# Side-chain swaps in an antibody Fv against primosomal replication protein N

An arginine stands out on the β-strands that form this site on primosomal replication protein N, sharing the surface with a small hydrophobic patch and several glutamates. The binder is an antibody Fv with a heavy chain (HC) and a light chain (LC). All structures and binding changes here are computed, not measured.

Target sequence: MTRPPPASSQQPESAALLNRVELSGVLIERKALRFTPAGVPVTECLIGHQSEQLEAGSNRRVECEVPAIALGETAHWLQAASPGTRLQLSGFLAARSRHSRQPRLHVTKIEFVEGNQDAKVLQEEG

Starting Fv: VH: QVQLQESGPGLVKPSQTLSLTCSFSGFSLSYLMYDIGWIRQPSGKGLEWLAYISSSGSTYYNPSLKSRLTISKDTSKNQVSLKITSVTAADTAVYFCARKDYIAIEYWGQGTLVTVSS VL: DIQMTQSTSSLSASVGDRVTITCRASQRINKRVAWYQQKPGKAVKLLIYYASFLQSGVPSRFSGSGSGTDYTLTISSLQQEDFATYFCQQRDDDPWTFGQGTKLEIK

Folding the sequences together gives this model.
């Protein structure tokens, strides 16, 4: 459980527990659109990430590939994107399945980033 | 549109320092997702990357040449520069600047020939 | 370092031919391969990334495939503007390394 910061005039933060991930990356590949038995659209994809991060006082190069999944309208938005598209994602981590505790990113928000107008501009708006 | 253009001396004498400049437009060096670097191609030979500099200013060098290379950027001029010290005839090549991301080297300059000769 | 080998240094073909250019890595590189087109006096052009995805603006006659250590670039119907040198490049590990190139000559 996280403690929300004291707001000068705002109600306390309503979320009981945090599980929130933000990631900038590039769409490496996506699987074909599929549907759950309840008819919910699903897109599975792989997100490539590179950055440099401050960790324990030192800058470190970070490169990784993150498996991701989107359900509902977000699944359709990913299907509209071409591999190689630069994007900024928000979501939460959850296990891949009942038989694997390895996490994947469940994407709930996507912002598409033009190569000439980068994620730095989008981060300043968020 | 993204464009990169190399500028170099054309001819350099052995033992001197080779200086190259990449000028670019259509993006800013402050963009977090890109590296800009240098690749060379000696006549009749393959491509060899030399160095790249990240958006945060971290520098990365080909280990076989690291002691002779310096890469730097000037954000106010939209330029990235490479210096190679103590050149020999083996440094004769076409030099390319390029912008890369996680996946590939999407944009290259046209290349500039540098000849090391007495 | 991962070596990328293009065993064919030059290749002749006619307009309309299907052309395949190959590249072999010294170890598995998990599809982290790009293909480039180089013409004299022009900027190098990215064609294919991640083994099989077509870069925006590249004609659909270009395609890529492969897995493990073996990768190919295919031009399905060769055009006169496709006369160029083609090379592969891996990004699975540092340093990024390139194949030697295959010069495609139009008969």
């Amino acid at each position: 459980m996280t403690r929300p910061p004291p707001a000068s005039s705002q109600q306390p933060e309503s979320a009981a527990l945090l599980n929130r991930v933000e990631l900038s990356g590039v769409l490496i590949e996506r699987k074909a659109l599929r549907f759950t038995p309840a008819g919910v659209p699903v897109t599975e994809c792989l997100i490539g990430h590179q950055s440099e991060q401050l960790e324990a006082g030192s800058n470190r190069r970070v490169e990784c590939e993150v498996p991701a999944i989107a359900l509902g309208e977000t699944a359709h938005w990913l299907q509209a994107a071409s591999p190689g598209t630069r994007l900024q994602l928000s979501g939460f981590l959850a296990a891949r399945s009942r038989h694997s505790r390895q996490p994947r990113l469940h994407v709930t928000k996507i912002e598409f980033v033009e190569g000439n107008q980068d994620a730095k501009v989008l981060q300043e708006e968020g | 549109q993204v464009q990169l253009q190399e500028s170099g001396p054309g001819l350099v004498k052995p033992s001197q320092t080779l200086s190259l400049t990449c000028s670019f437009s259509g993006f800013s060096l402050s963009y977090l997702m890109y590296d800009i670097g240098w690749i060379r191609q000696p006549s009749g030979k393959g491509l060899e990357w030399l160095a790249y500099i990240s958006s945060s200013g971290s520098t990365y060098y080909n280990p076989s040449l690291k002691s002779r290379l310096t890469i730097s950027k000037d954000t106010s001029k939209n330029q990235v520069s490479l210096k190679i010290t103590s050149v020999t005839a083996a440094d004769t090549a076409v030099y390319f600047c390029a912008r890369k991301d996680y996946i590939a080297i999407e944009y290259w300059g046209q290349g500039t020939l540098v000849t090391v000769s007495s | 370092d991962i070596q990328m080998t293009q065993s064919t240094s030059s290749l002749s073909a006619s307009v309309g031919d299907r052309v395949t250019i190959t590249c072999r890595a010294s170890q598995r590189i998990n599809k982290r391969v790009a293909w480039y087109q180089q013409k004299p006096g022009k900027a190098v052009k990215l064609l294919i990334y991640y083994a099989s995805f077509l870069q925006s603006g590249v004609p659909s006659r270009f395609s890529g495939s492969g897995s493990g250590t073996d990768y190919t670039l295919t031009i399905s119907s060769l055009q006169q503007e496709d006369f160029a040198t083609y090379f592969c490049q891996q990004r699975d590990d540092d340093p990024w390394t390139f194949g030697q190139g295959t010069k495609l000559e139009i008969k």

Numbering is sequential along each chain and follows no antibody scheme. Binder residues carry HC or LC, and target residues have no prefix: the arginine is Arg86, and the patch comprises Val26, Ile28 and Leu46. Each mutant is made from and compared with the current lead, initially the starting Fv, and replaces it only if predicted to bind better.

## 1. HC Ser58Lys

HC Ser58Lys yields a binder predicted to grip the target less firmly than the current lead. In CDR-H2, HC Ser58 hydrogen-bonds to Glu52. Lysine could in principle pair with that glutamate, but the mutant cannot be placed reliably on the target, so contacts do not explain the loss.

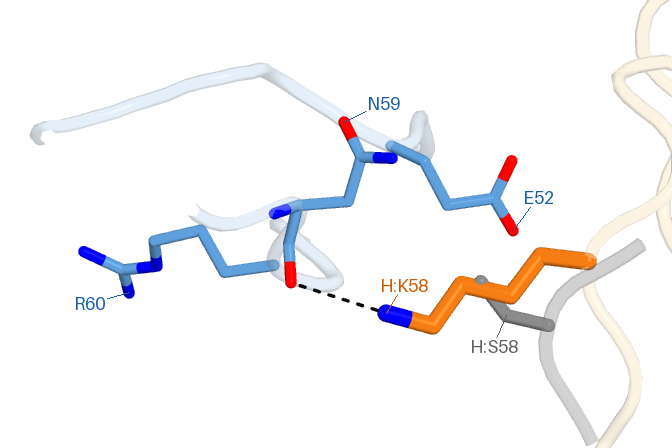
HC Ser58Lys near Glu52, Asn59 and Arg60, with the old side chain gray, the new one orange and target residues blue. Here and below, any dashes link polar atoms that lie close in one sampled model; the text goes by what most predictions agree on, which may be fewer bonds.

## 2. HC Met33Asp

HC Met33Asp puts predicted binding on par with the current lead. The CDR-H1 methionine rests against Arg86, whereas aspartate forms a salt bridge with it, and both make a backbone hydrogen bond to Gln50. The ion pair may only repay the lost packing and the cost of desolvating a charge. Methionine stays.

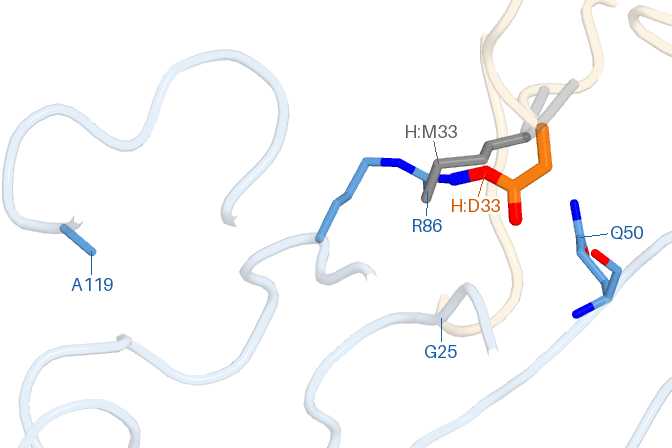
HC Met33Asp with Gly25, Gln50, Arg86 and Ala119.

## 3. HC Glu106Asp

The short version for HC Glu106Asp: no change in binding is expected. This CDR-H3 glutamate forms a salt bridge with Arg86, while aspartate, one methylene shorter, makes no lasting target contact. The bridge seems to add little, although a new hydrogen bond from LC Tyr50 to Glu65 may mask its loss.

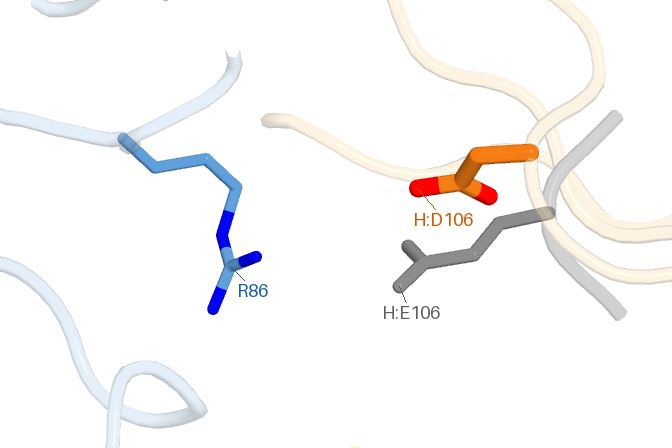
HC Glu106Asp beside Arg86.

## 4. HC Ser56Ile + HC Asp101Ile

Following HC Ser56Ile + HC Asp101Ile, computed affinity increases, and the mutant becomes the current lead. In CDR-H2, HC Ile56 packs against Glu52, to which serine had hydrogen-bonded. In CDR-H3, HC Asp101 only grazes Gln50 and Arg86, whereas isoleucine lies against Val26 and Arg86. Elsewhere, LC Tyr50 gains contacts with Glu65, and HC Met33 loses its backbone bond to Gln50.

Covering Val26 with a nonpolar side chain is a plausible source of the gain, but neither swap is tested alone.

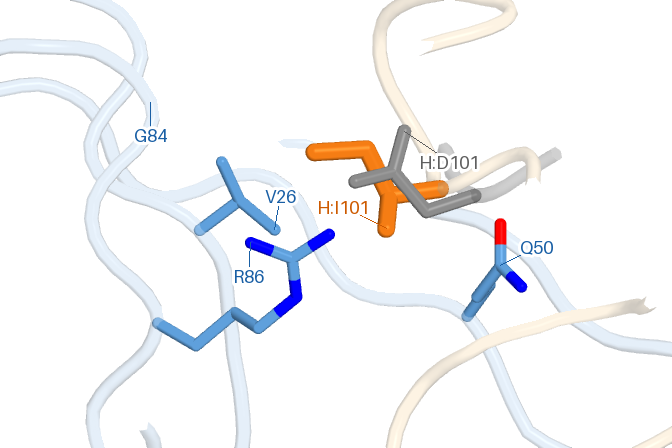
HC Asp101Ile with Val26, Gln50, Gly84 and Arg86.

## 5. LC Tyr49Leu

The LC Tyr49Leu mutant is a keeper, predicted to bind better than the current lead. The framework tyrosine touches Pro83 and hydrogen-bonds to the Gly84 backbone, while leucine has no persistent target contact. New hydrogen bonds link the HC Met33 backbone to Arg86, HC Tyr52 to Arg61 and HC Lys100 to Gln50, although HC Asp35 loses its salt bridge with Arg61. Removing the ring may let the heavy chain settle more favorably.

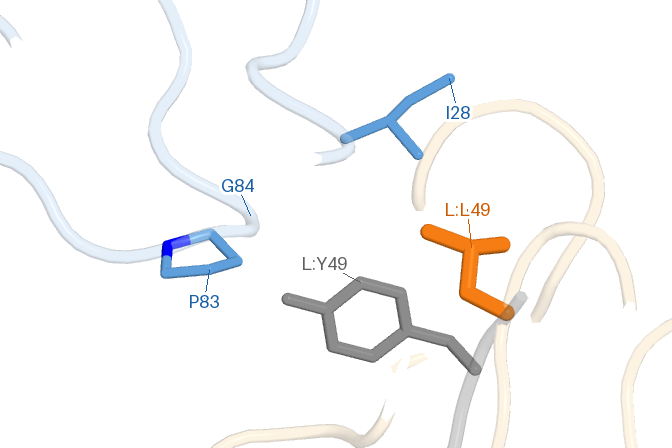
LC Tyr49Leu with Ile28, Pro83 and Gly84.

## 6. HC Glu106Arg + LC Tyr50Ala

It would seem that HC Glu106Arg + LC Tyr50Ala leaves predicted affinity far lower. In the current lead, HC Glu106 pairs with Arg86, and LC Tyr50 in CDR-L2 covers Ile28, Leu46 and Glu65. The mutant has no dependable modelled position. Repulsion from Arg86 and loss of aromatic packing are both plausible causes, and their shares cannot be separated.

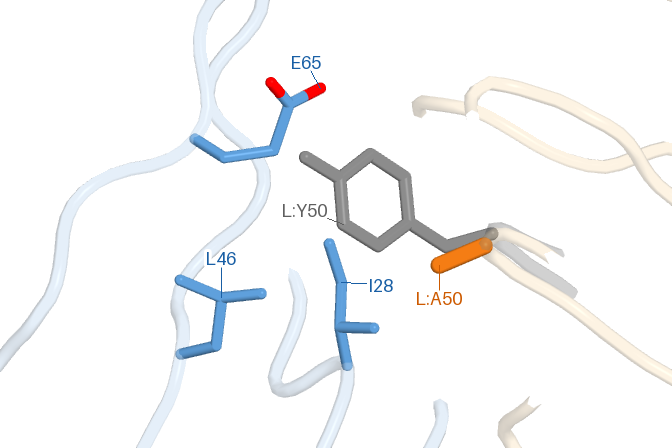
LC Tyr50Ala, overlaid on the earlier design's pose, with Ile28, Leu46 and Glu65.

## 7. HC Asp35Gln

HC Asp35Gln yields a binder expected to hold the target far less firmly. The CDR-H1 aspartate hydrogen-bonds to Gln50. Glutamine is longer and neutral, so either reach or charge may matter here, but the mutant's placement is too uncertain to tell which.

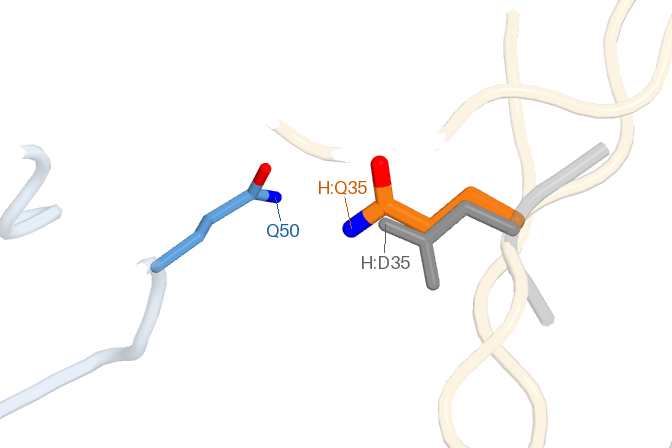
HC Asp35Gln, overlaid on the earlier design's pose, beside Gln50.

## 8. LC Phe53Ser

In predicted binding, LC Phe53Ser makes the Fv far superior to the current lead, which it replaces. The CDR-L2 phenylalanine leans on Ile28 and Glu29, whereas serine hydrogen-bonds to the Ile28 backbone and touches Pro83. LC Lys31 gains a salt bridge with Glu29, and packing is added between HC Tyr102 and Val26 and between HC Ile101 and Arg86.

A small polar residue probably allows a closer fit along this strand. That appears to outweigh the loss of the HC Asp35 bond to Gln50 and of HC Tyr102 contacts with His49 and Cys64.

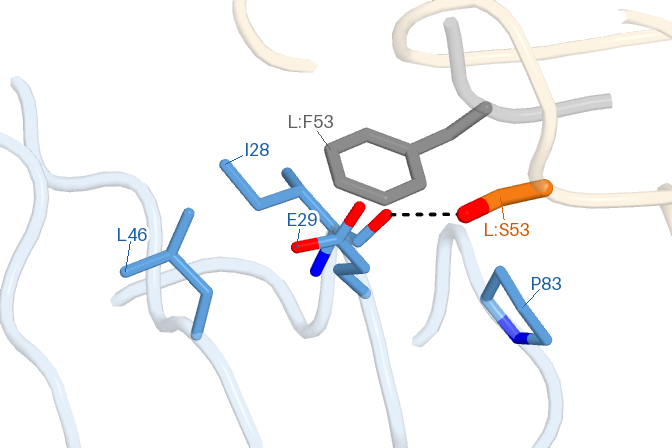
LC Phe53Ser with Ile28, Glu29, Leu46 and Pro83.

## 9. LC Arg91Thr

In short, the prediction for LC Arg91Thr is worse binding. This CDR-L3 arginine forms a salt bridge with Glu63 while lying near the like-charged Arg61, and threonine engages neither. The bridge is apparently worth more than the repulsion costs, though HC Lys100 also loses its bond to Gln50. A new ion pair between HC Arg99 and Glu114 does not make up the difference.

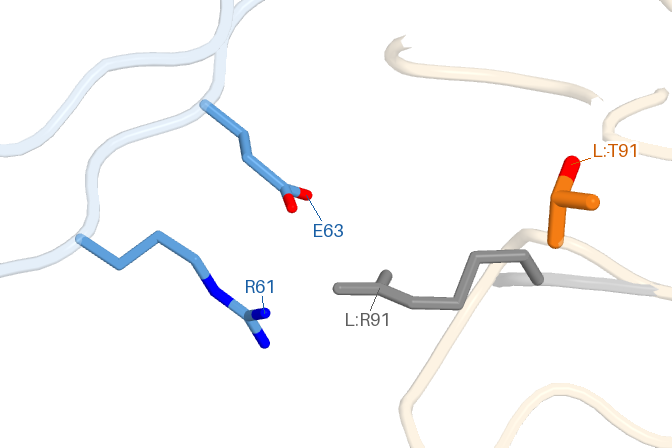
LC Arg91Thr with Arg61 and Glu63.

## 10. HC Ile101Arg

Following HC Ile101Arg, modelled affinity decreases sharply. Isoleucine sits against Val26, Gly84 and Arg86. Arginine keeps much of that packing, hydrogen-bonds to the Gly84 backbone and pairs with Asp118, but it brings positive charge next to Arg86. The Fv shifts, and HC Lys100 loses its backbone bond to Arg86. Charge and length probably disturb the fit more than the added polar contacts help it.

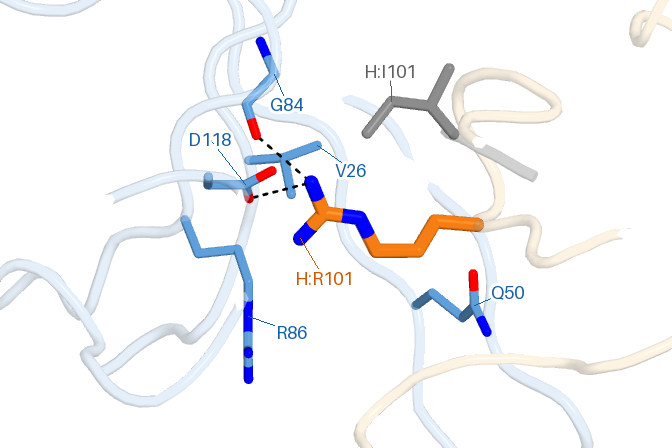
HC Ile101Arg with Val26, Gly84, Arg86 and Asp118.

## 11. HC Ser58His

The HC Ser58His mutant shows no gain and no loss in computed binding. Serine at this stage simply touches Glu52, and histidine extends the contact to Asn59. There seems to be room for a ring but little reward for it, so serine stays.

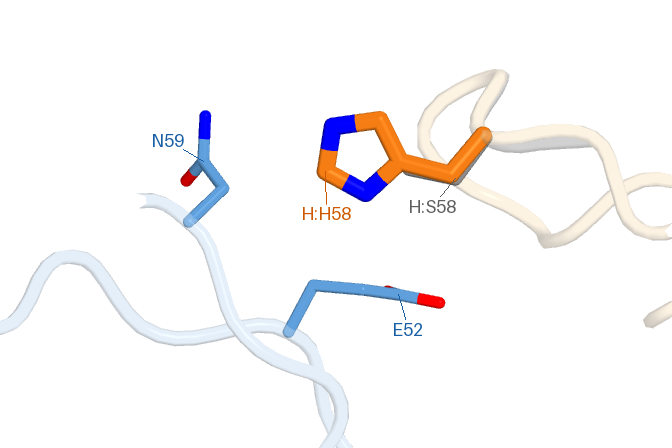
HC Ser58His with Glu52 and Asn59.

## 12. HC Tyr31Ser

HC Tyr31Ser appears to leave predicted affinity where it was. The CDR-H1 tyrosine lies along Gly115, Asn116 and Gln117 and hydrogen-bonds to the last of these. Serine loses all of this, while HC Met33 picks up Val113 and HC Tyr34 picks up Glu114. Either the contacts with this target loop are worth little or the neighbors compensate.

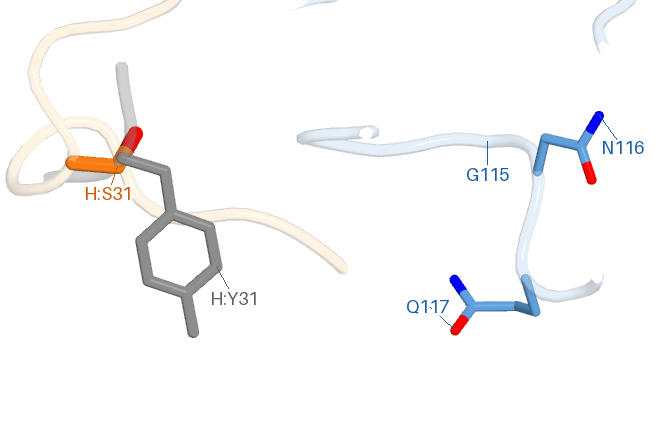
HC Tyr31Ser with Gly115, Asn116 and Gln117.

## 13. HC Ile56Ser + HC Tyr102Leu

HC Ile56Ser + HC Tyr102Leu yields a binder with a weaker predicted grip than the current lead. HC Ser56 recovers its hydrogen bond to Glu52. In CDR-H3, HC Tyr102 spans Val26, Ile28, Gly48, Gln50 and Glu65, hydrogen-bonding to that glutamate. Leucine reaches only Gly48, Gln50 and Glu63, with a backbone bond to Gln50, and the Fv moves on the target.

Losing the ring's hold on the hydrophobic patch is a likely cost, but the reversion at HC position 56 may contribute too.

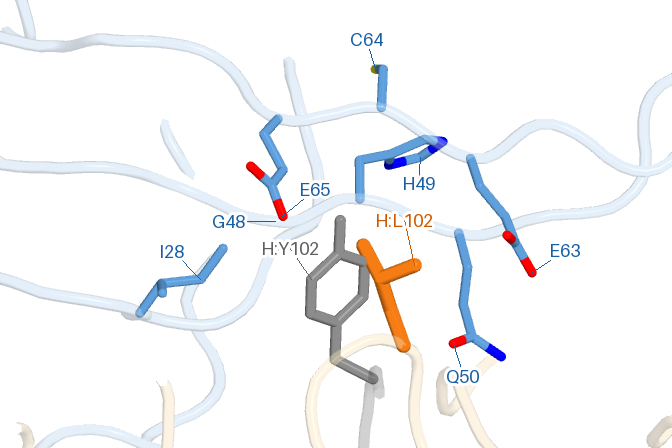
HC Tyr102Leu with Ile28, Gly48, Gln50, Glu63 and Glu65.

## 14. HC Ser58Tyr

In modelled binding, HC Ser58Tyr is level with the current lead. Tyrosine keeps serine's contact with Glu52 and adds packing and a hydrogen bond with Asn59. As with histidine, reaching Asn59 brings no evident benefit. Since both rings are tolerated, size alone is unlikely to explain the earlier lysine result.

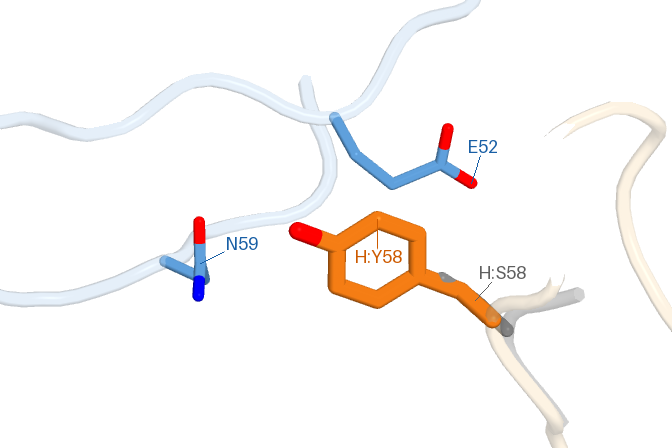
HC Ser58Tyr with Glu52 and Asn59.

## 15. LC Leu49Tyr

The short version for LC Leu49Tyr: far worse binding is expected. In the current lead, leucine now touches Ile28. The restored tyrosine does too, and adds a hydrogen bond to its backbone. However, HC Lys100 loses its backbone bond to Arg86, HC Ile101 leaves Gly84 and HC Tyr102 leaves Val26. Together with mutant 5, this suggests that tyrosine here gains local contacts at the heavy chain's expense.

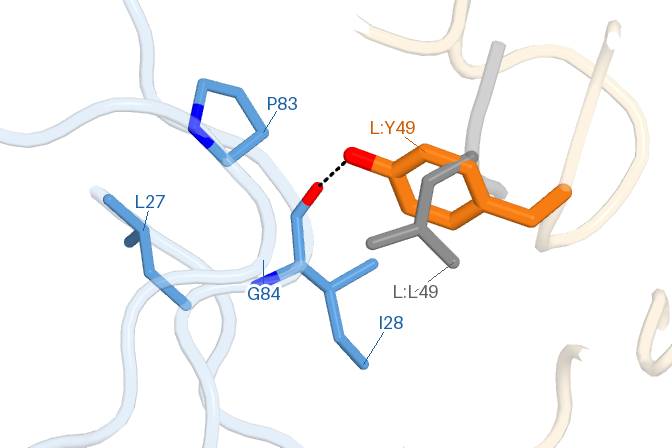
LC Leu49Tyr with Leu27, Ile28, Pro83 and Gly84.

## 16. LC Tyr50Ile

With the current lead as reference, predicted affinity decreases after LC Tyr50Ile. Tyrosine covers Ile28, Glu29, Leu46 and Glu65 and hydrogen-bonds to Glu65. Isoleucine keeps only the packing against Ile28 and Glu65, and the salt bridge from LC Lys31 to Glu29 also disappears. Hydrophobicity alone seems insufficient where a broad ring with a hydroxyl can serve both nonpolar and acidic neighbors.

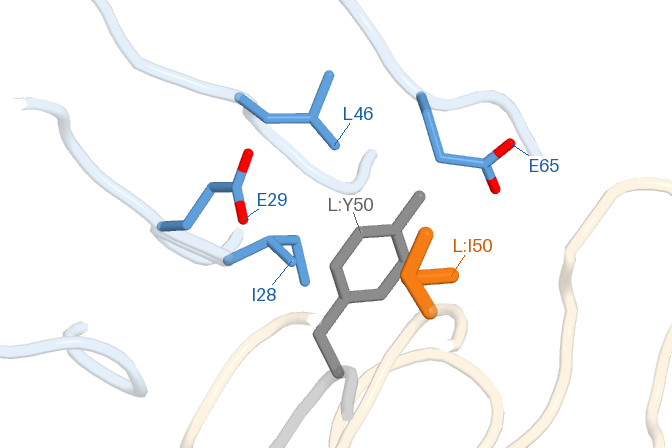
LC Tyr50Ile with Ile28, Glu29, Leu46 and Glu65.

## 17. LC Ser53Tyr

The LC Ser53Tyr mutant is dropped, as it is predicted to bind far worse. Like the original phenylalanine, tyrosine rests on Ile28 and Glu29, without serine's bond to the Ile28 backbone or its contact with Pro83. HC Ile101 parts from Arg86, and HC Tyr102 from Val26 and Gln50. Both aromatic residues fare poorly here, which points to bulk as the problem.

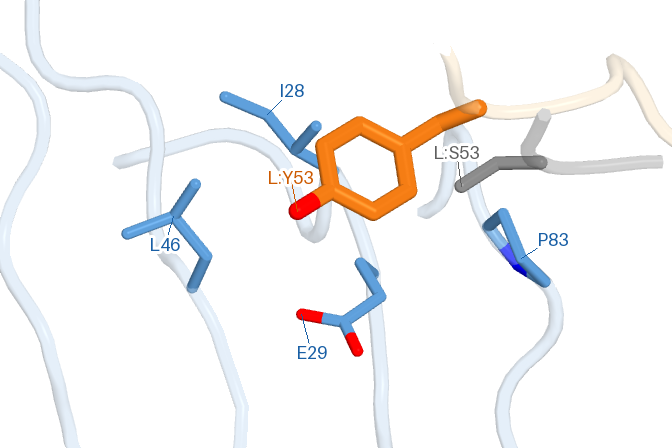
LC Ser53Tyr with Ile28, Glu29, Leu46 and Pro83.

## The final lead

The best design is mutant 8, which carries HC Ser56Ile + HC Asp101Ile + LC Tyr49Leu + LC Phe53Ser. It is predicted to bind far better than the starting Fv, and its interface is modelled with confidence.

Final Fv: VH: QVQLQESGPGLVKPSQTLSLTCSFSGFSLSYLMYDIGWIRQPSGKGLEWLAYISSIGSTYYNPSLKSRLTISKDTSKNQVSLKITSVTAADTAVYFCARKIYIAIEYWGQGTLVTVSS VL: DIQMTQSTSSLSASVGDRVTITCRASQRINKRVAWYQQKPGKAVKLLILYASSLQSGVPSRFSGSGSGTDYTLTISSLQQEDFATYFCQQRDDDPWTFGQGTKLEIK

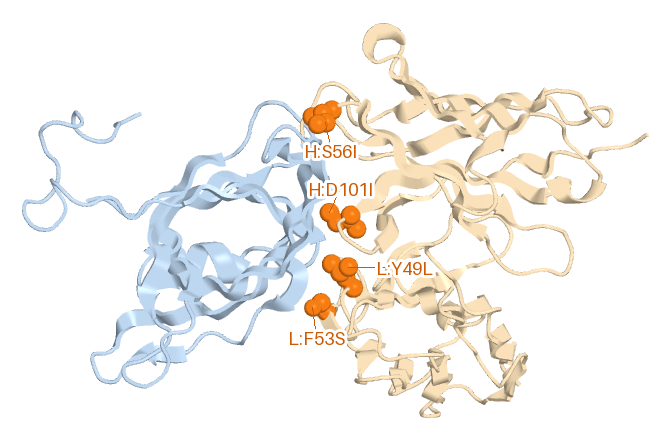
The final complex, with the target pale blue, the binder pale orange and the side chains that differ from the start as orange spheres.

## What the target wants from a binder

The predictions favor a CDR-H3 that covers the surface around Val26. Nonpolar isoleucine suits HC position 101, and tyrosine appears to suit HC position 102, although that evidence comes from a double swap. Around Ile28, they favor tyrosine at LC position 50, flanked by leucine at LC position 49 and a small hydrogen-bonding serine at LC position 53.

Among charged residues, they favor keeping HC Asp35 and the LC Arg91 salt bridge to Glu63. HC positions 31, 33, 58 and 106 each tolerate at least one swap, and extra contacts with Asn59 bring no predicted gain.

The choices to avoid are tyrosine at LC position 49, aromatic rings at LC position 53, arginine at HC position 101 beside Arg86, and lysine at HC position 58. A side chain that adds contacts of its own can still lower predicted affinity, apparently by unsettling the rest of the interface.